# Fitting a helical minibinder to a DUF7674 protein

The starting design is an 88-residue minibinder with no settled position on its target, a DUF7674 domain-containing protein from Mucilaginibacter auburnensis. Every structure here is computed, and each effect on binding reflects how a prediction model rates the interface, not a measurement.

Target sequence: MVPEYNYESNAFKDDGIYLFMNDFASTLAESIKQDPNSHFVSNSFNYINTIGERSDPDVINLINVGIIEILYTEQSLSRAFIAMRLSEKLSVLFHAWSEHYR

Starting design: MSIFDVVLALIEFLIDGLREYLEDDDDDGDIDDEEFDQIVNIAENAVEILKRREDARGRSSRAARVRRRLTNILIQLIEEFRERRRNQ

Here is the predicted structure of the unmutated complex.
Amino acid sequence: MVPEYNYESNAFKDDGIYLFMNDFASTLAESIKQDPNSHFVSNSFNYINTIGERSDPDVINLINVGIIEILYTEQSLSRAFIAMRLSEKLSVLFHAWSEHYR
Amino acid sequence: MSIFDVVLALIEFLIDGLREYLEDDDDDGDIDDEEFDQIVNIAENAVEILKRREDARGRSSRAARVRRRLTNILIQLIEEFRERRRNQ
Repeated sequence: MVPEYNYESNAFKDDGIYLFMNDFASTLAESIKQDPNSHFVSNSFNYINTIGERSDPDVINLINVGIIEILYTEQSLSRAFIAMRLSEKLSVLFHAWSEHYR
Repeated sequence: MSIFDVVLALIEFLIDGLREYLEDDDDDGDIDDEEFDQIVNIAENAVEILKRREDARGRSSRAARVRRRLTNILIQLIEEFRERRRNQ
């Protein structure tokens, strides 16, 4: 369920970017299922964590909604595994999704 | 760092992974239809983003050179994937 928050004008201009981030997150989720120790998985978390540590609020929101939410809602993945691979800052955002999903 | 800088960095990361995949696929040349579609779709979405953002800033020649280079690399990779599928 997507909140009406996406009716702001910037969301319409960046639709391709959010879709691209969702595709990346889905690919990462599938890679974790197949081989959680692959270089792609470890490098992907390094990328996400590096960007999340240095970025302004707009980028943090992109990472949170575009990637972190997808990882949180992926039924086949261990949430403990994902949280352990996220930085402390992003892990806080990850666990906050519990307010919206069971 | 801006949202587009984040997207550029991810595109460079994906290009490196796709090139490695093409170089290492000599042992087993089978690419099934779903894997091919996923690879091409991700690459085409990246090209679309780069083209939509081409001169939105209107100031940096270095940024424009980087975007054109990444676009050309992605187009070449898409052509290589399609050629490989035709020859299989």

Each new design is built on the best so far, called the working design, and compared with it. Residues belong to the binder unless identified as the target's.

## The middle of helices 1 and 2

What happens with L to I at position 14 and N to L at position 45? Neither original residue has a reliable contact to lose. The design ranks worse and is set aside. It still finds no definite position, so contacts cannot explain the drop.

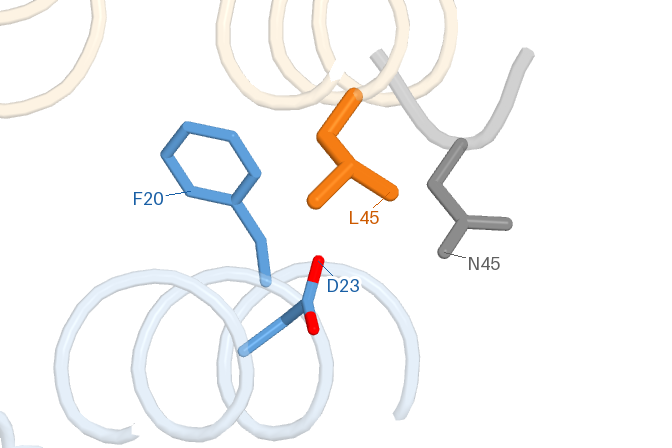
N to L at position 45 near the target's F20 and D23, with the old side chain gray, the new one orange and target residues blue. Here and below, any dashes link polar atoms that lie close in one sampled model; the text goes by what most predictions agree on, which may be fewer bonds.

How about V to A at position 6 and F to M at position 13, also without established partners? Predicted binding is essentially unchanged, and the starting design stays. A6 now meets the target's I51, and M13 lies against the target's F24, N43, S44 and Y47, though these contacts bring no clear advantage.

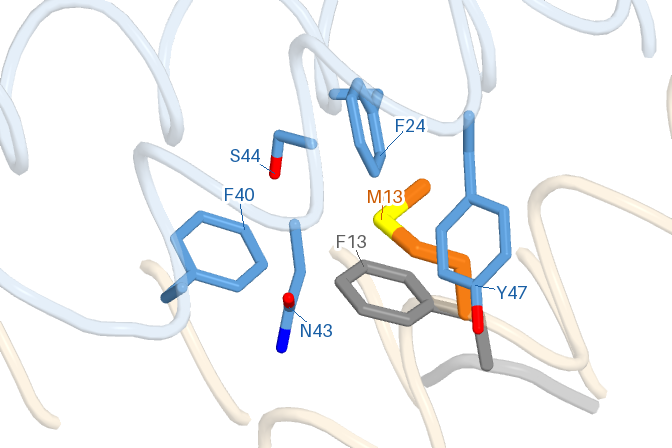
F to M at position 13, with the target's F24, F40, N43, S44 and Y47.

What do L to F at position 10 and E to N at position 20 do? Again, the old residues have no dependable contacts. This design is predicted to bind more tightly and becomes the working design. F10 nestles among the target's F20, F24 and Y47, while N20 has no steady partner. A ring among rings plausibly anchors the binder, although removing a negative charge at position 20 may also help.

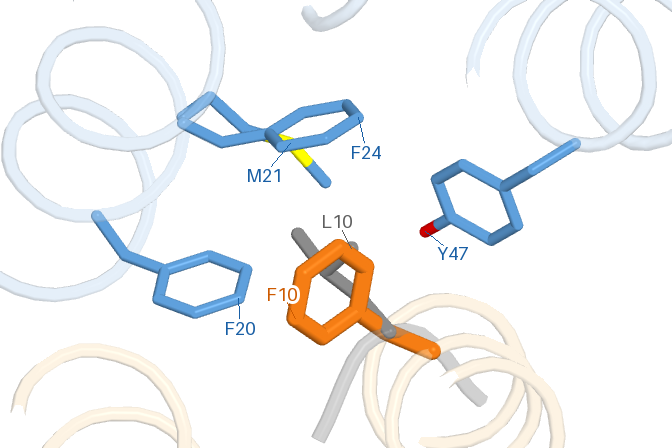
L to F at position 10, with the target's F20, M21, F24 and Y47.

## Helix 2 and the start of helix 1

What follows from I to V at position 42 and A to I at position 46? Both old residues rest on the target's F20, and I42 also reaches the target's T27. The design underperforms in silico and is dropped. Its placement becomes uncertain, perhaps because valine leaves a gap or isoleucine crowds a space suited to alanine.

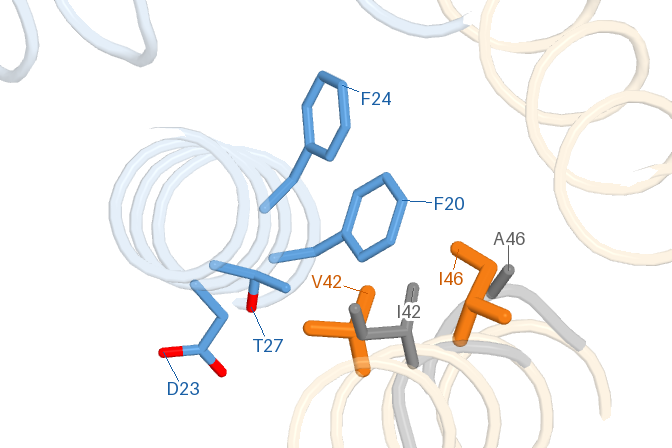
I to V at position 42 and A to I at position 46, with the target's F20, D23, F24 and T27.

And if A to I at position 46 comes with I to L at position 3? A46 touches the target's F20, and I3 the target's I17. Predicted binding is reduced, so neither replacement is kept. The binder again has no secure position. Suspicion falls on the shared I46, though it is never tested alone.

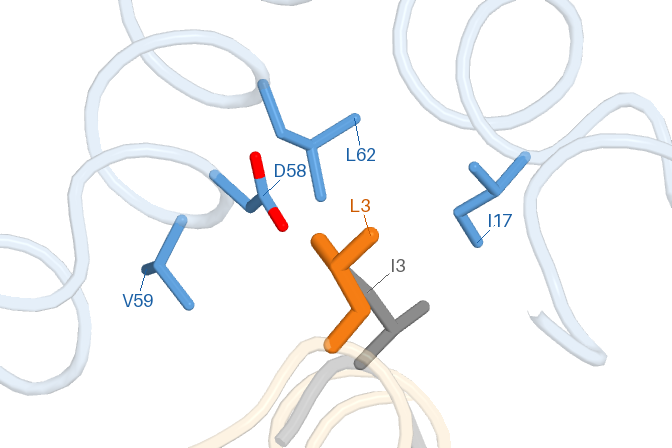
I to L at position 3, with the target's I17, D58, V59 and L62.

What about V to Q at position 6 with A to M at position 46? V6 sits against the target's I51 and V59 and makes a backbone hydrogen bond with the target's Y47, while A46 faces the target's F20. The design ranks far worse. No reliable arrangement emerges, possibly because polar glutamine suits a greasy patch poorly or methionine needs too much room.

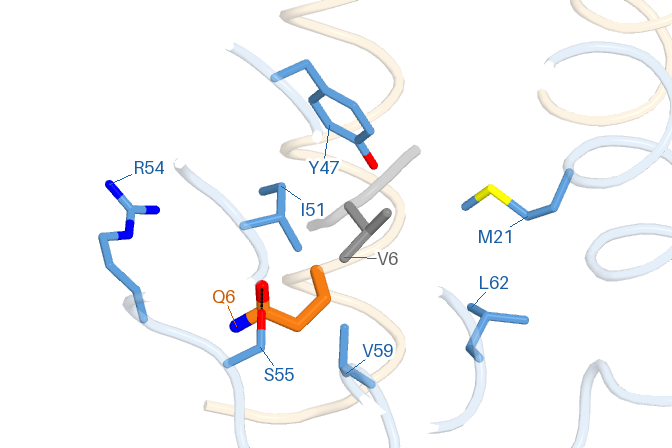
V to Q at position 6, with target residues including Y47, I51 and V59.

How does the working design take V to W at position 6 and N to I at position 45? V6 has those same partners, and N45 only grazes the target's F20 and D23. This version is predicted to bind much more weakly. It no longer docks convincingly. Tryptophan may be too bulky, but both designs with a hydrophobic replacement at position 45 have also fallen behind.

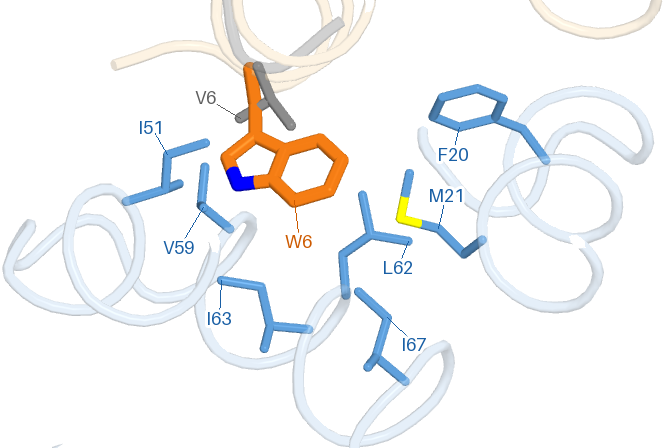
V to W at position 6, with target residues including I51, V59 and L62.

What comes of V to I at position 6 with A to M at position 46? At stake are V6's contacts with the target's Y47, I51 and V59, and A46's with the target's F20. The result is far inferior by the score, and the working design stands. The docking is again unresolved. Isoleucine adds just one carbon, which suggests that position 6 is very tight or that M46 is the problem.

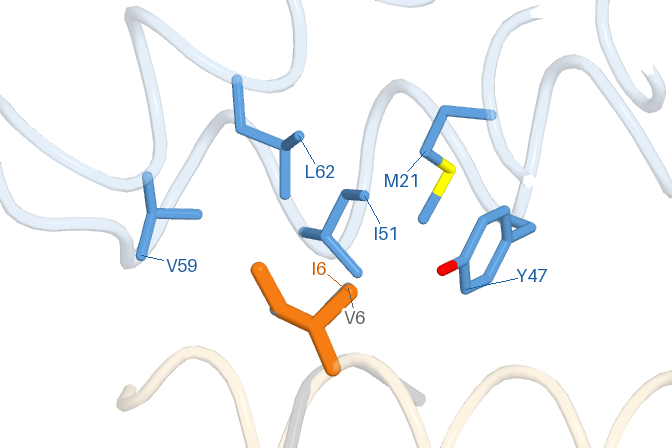
V to I at position 6, with the target's M21, Y47, I51, V59 and L62.

## Around the target's I17 and F20

What is the effect of F to M at position 10 and R to H at position 53? F10 contacts the target's F20, F24 and Y47, and R53 forms a salt bridge with the target's D14. The design ranks worse and is left behind. Its position is uncertain. Methionine lacks a flat ring and histidine is shorter and mostly uncharged, so either could be responsible.

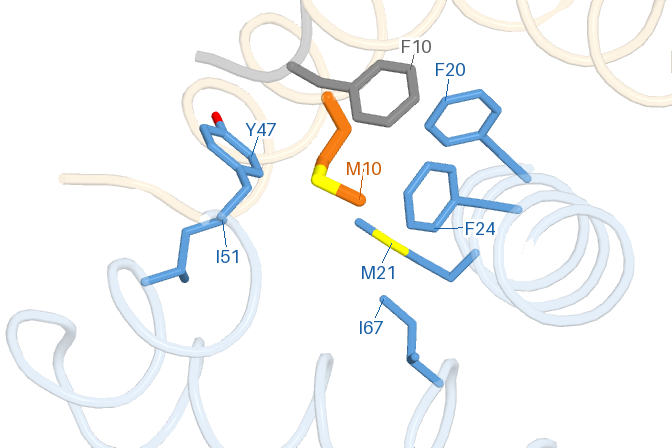
F to M at position 10, with target residues including F20, F24 and Y47.

Where do E to D at position 35 and I to A at position 42 lead? E35 brushes the target's F40, while I42 leans on the target's F20 and T27. Predicted binding is sharply reduced, and both replacements are discarded. The model cannot place the binder with confidence. As with valine earlier, shortening position 42 probably removes useful hydrophobic contact, though D35 may contribute.

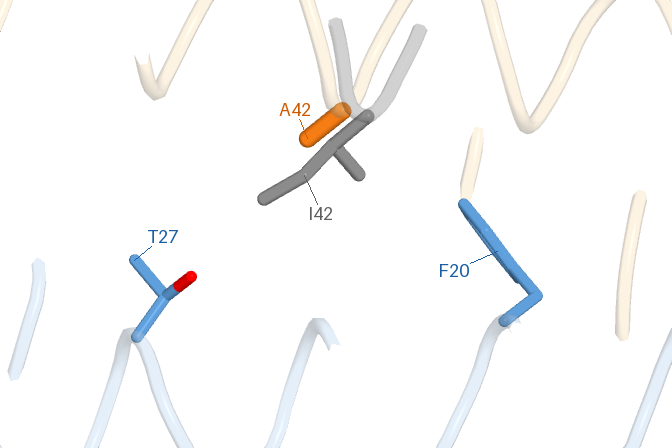
I to A at position 42, with the target's F20 and T27.

How do S to I at position 2 and V to G at position 7 fare? S2 skims the target's D56 and V59, and V7 just reaches the target's I17. The pair underperforms badly in silico and is not kept. No firm interface forms. Glycine offers no side chain and tends to loosen helices, a possible cause that cannot be separated from the effect of I2.

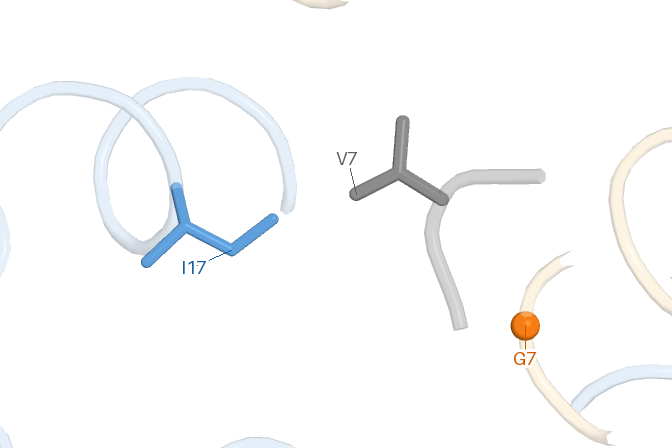
V to G at position 7 near the target's I17, with the variant laid onto the earlier design's pose.

What about V to M at position 7 and N to R at position 41? V7 has only that light touch on the target's I17, and N41 has no regular partner. The design is predicted to bind much more tightly and takes over as the working design. M7 lies against the target's I17 and F20, while R41 makes a salt bridge with the target's D23 and a hydrogen bond with the target's T27. Both longer side chains seem to span gaps, and either or both could supply the gain.

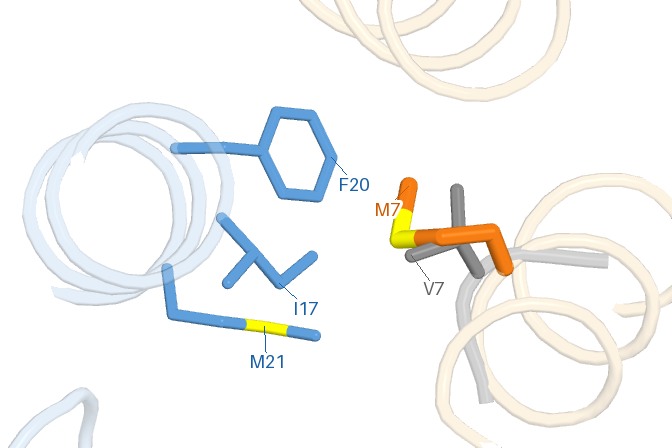
V to M at position 7, with the target's I17, F20 and M21.

## The edges and the face near the target's F40

What happens with Y to L at position 21 and R to I at position 53? Y21 rests on the target's H39 and hydrogen-bonds to the backbone of the target's F40, while R53 pairs with the target's D14. The design is inferior by the score and is dropped. Neither new residue holds a steady contact, likely because plain hydrocarbons cannot replace a hydroxyl or a positive charge.

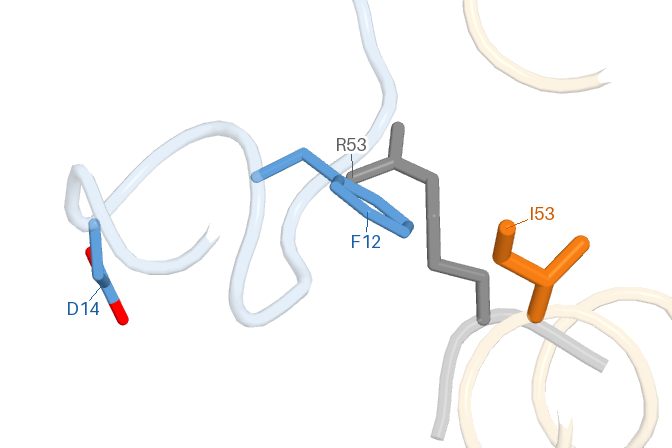
R to I at position 53, with the target's F12 and D14.

How about N to V at position 20 and I to V at position 49? N20 lightly touches the target's N43, and I49 contacts the target's I17 and F20. The design ranks about level, so the working design stays. V20 meets the target's H39, and V49 keeps the same partners as isoleucine. Both sites appear to have some latitude, unless opposing effects cancel.

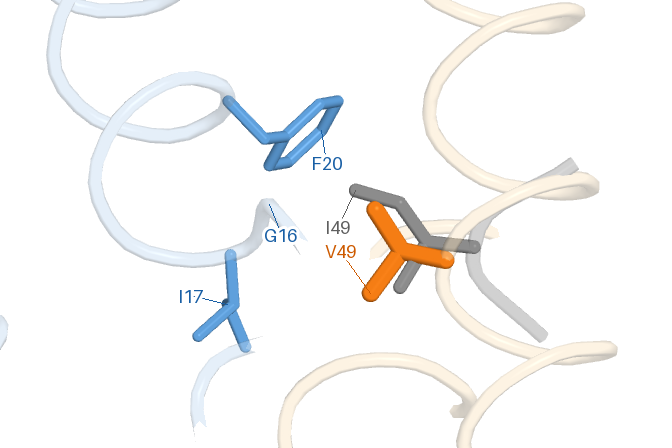
I to V at position 49, with the target's G16, I17 and F20.

What do S to T at position 2 and G to V at position 17 bring? S2 now has no consistent contact, and G17 only grazes the target's N43. Predicted binding is improved, making this the working design. T2 remains unengaged, but V17 fits against the target's F40 and N43. Nearby, A9 gains contact with the target's Y47, and N20 hydrogen-bonds to the target's N43. Filling the space beside glycine is the likelier explanation, though it is not isolated.

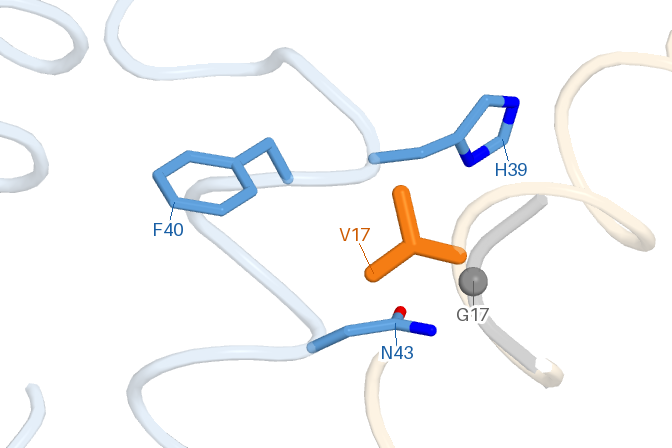
G to V at position 17, with the target's H39, F40 and N43.

What results from F to N at position 13 and E to G at position 35? F13 spans the target's F24, F40, N43, S44 and Y47, while E35 skirts the target's S31, S38 and F40. The design ranks far worse and is set aside. N13 retains only the target's Y47, and G35 just brushes the target's Q34.

Contacts shift elsewhere too: M1 leaves the target's I51 and V6 loses its backbone hydrogen bond, while F4 picks up the target's I17. Methionine was tolerated at position 13 in an earlier pair, so the likely loss is hydrophobic bulk, though G35 may share the blame.

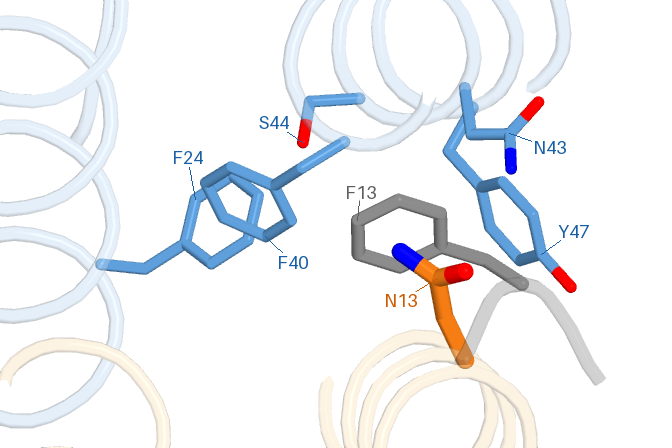
F to N at position 13, with the target's F24, F40, N43, S44 and Y47.

## The whole interface

The best design overall carries T2, M7, F10, V17, N20 and R41. It ranks far better than the start and has a confidently predicted interface.

Final design: MTIFDVMLAFIEFLIDVLRNYLEDDDDDGDIDDEEFDQIVRIAENAVEILKRREDARGRSSRAARVRRRLTNILIQLIEEFRERRRNQ

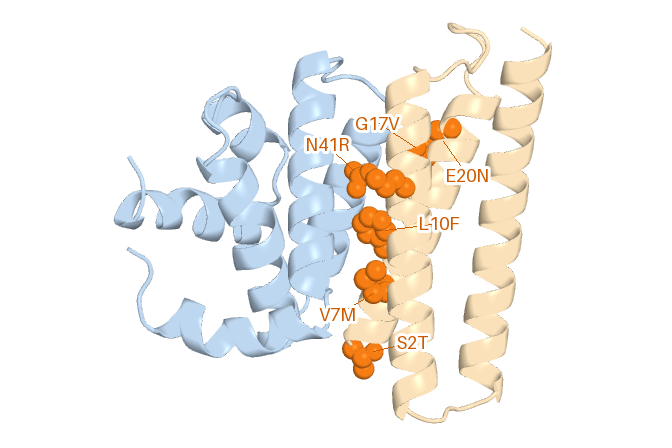
The final complex, with the target pale blue, the binder pale orange and side chains that differ from the start as orange spheres.

## What this target wants

Because the replacements came in pairs, the preference at any single position is an inference. The predictions favor a hydrophobic core over the target's F20, F24 and Y47, with an aromatic ring at position 10 and a large nonpolar side chain at 13. Around it, they favor methionine at 7 reaching the target's I17, valine at 17 against the target's F40, and isoleucine at 42 over the target's F20 and T27. Position 49 appears to accept isoleucine or valine.

At the rim, they favor polar partners: R41 for the target's D23 and T27, Y21 beside the target's H39, and R53 for the target's D14 or, in the final model, D15.

The changes to avoid, judging by the computed rankings, are enlarging V6 or A46, shortening I42, making position 45 hydrophobic, putting glycine at 7 or a small polar residue at 13, and removing the charge at 53.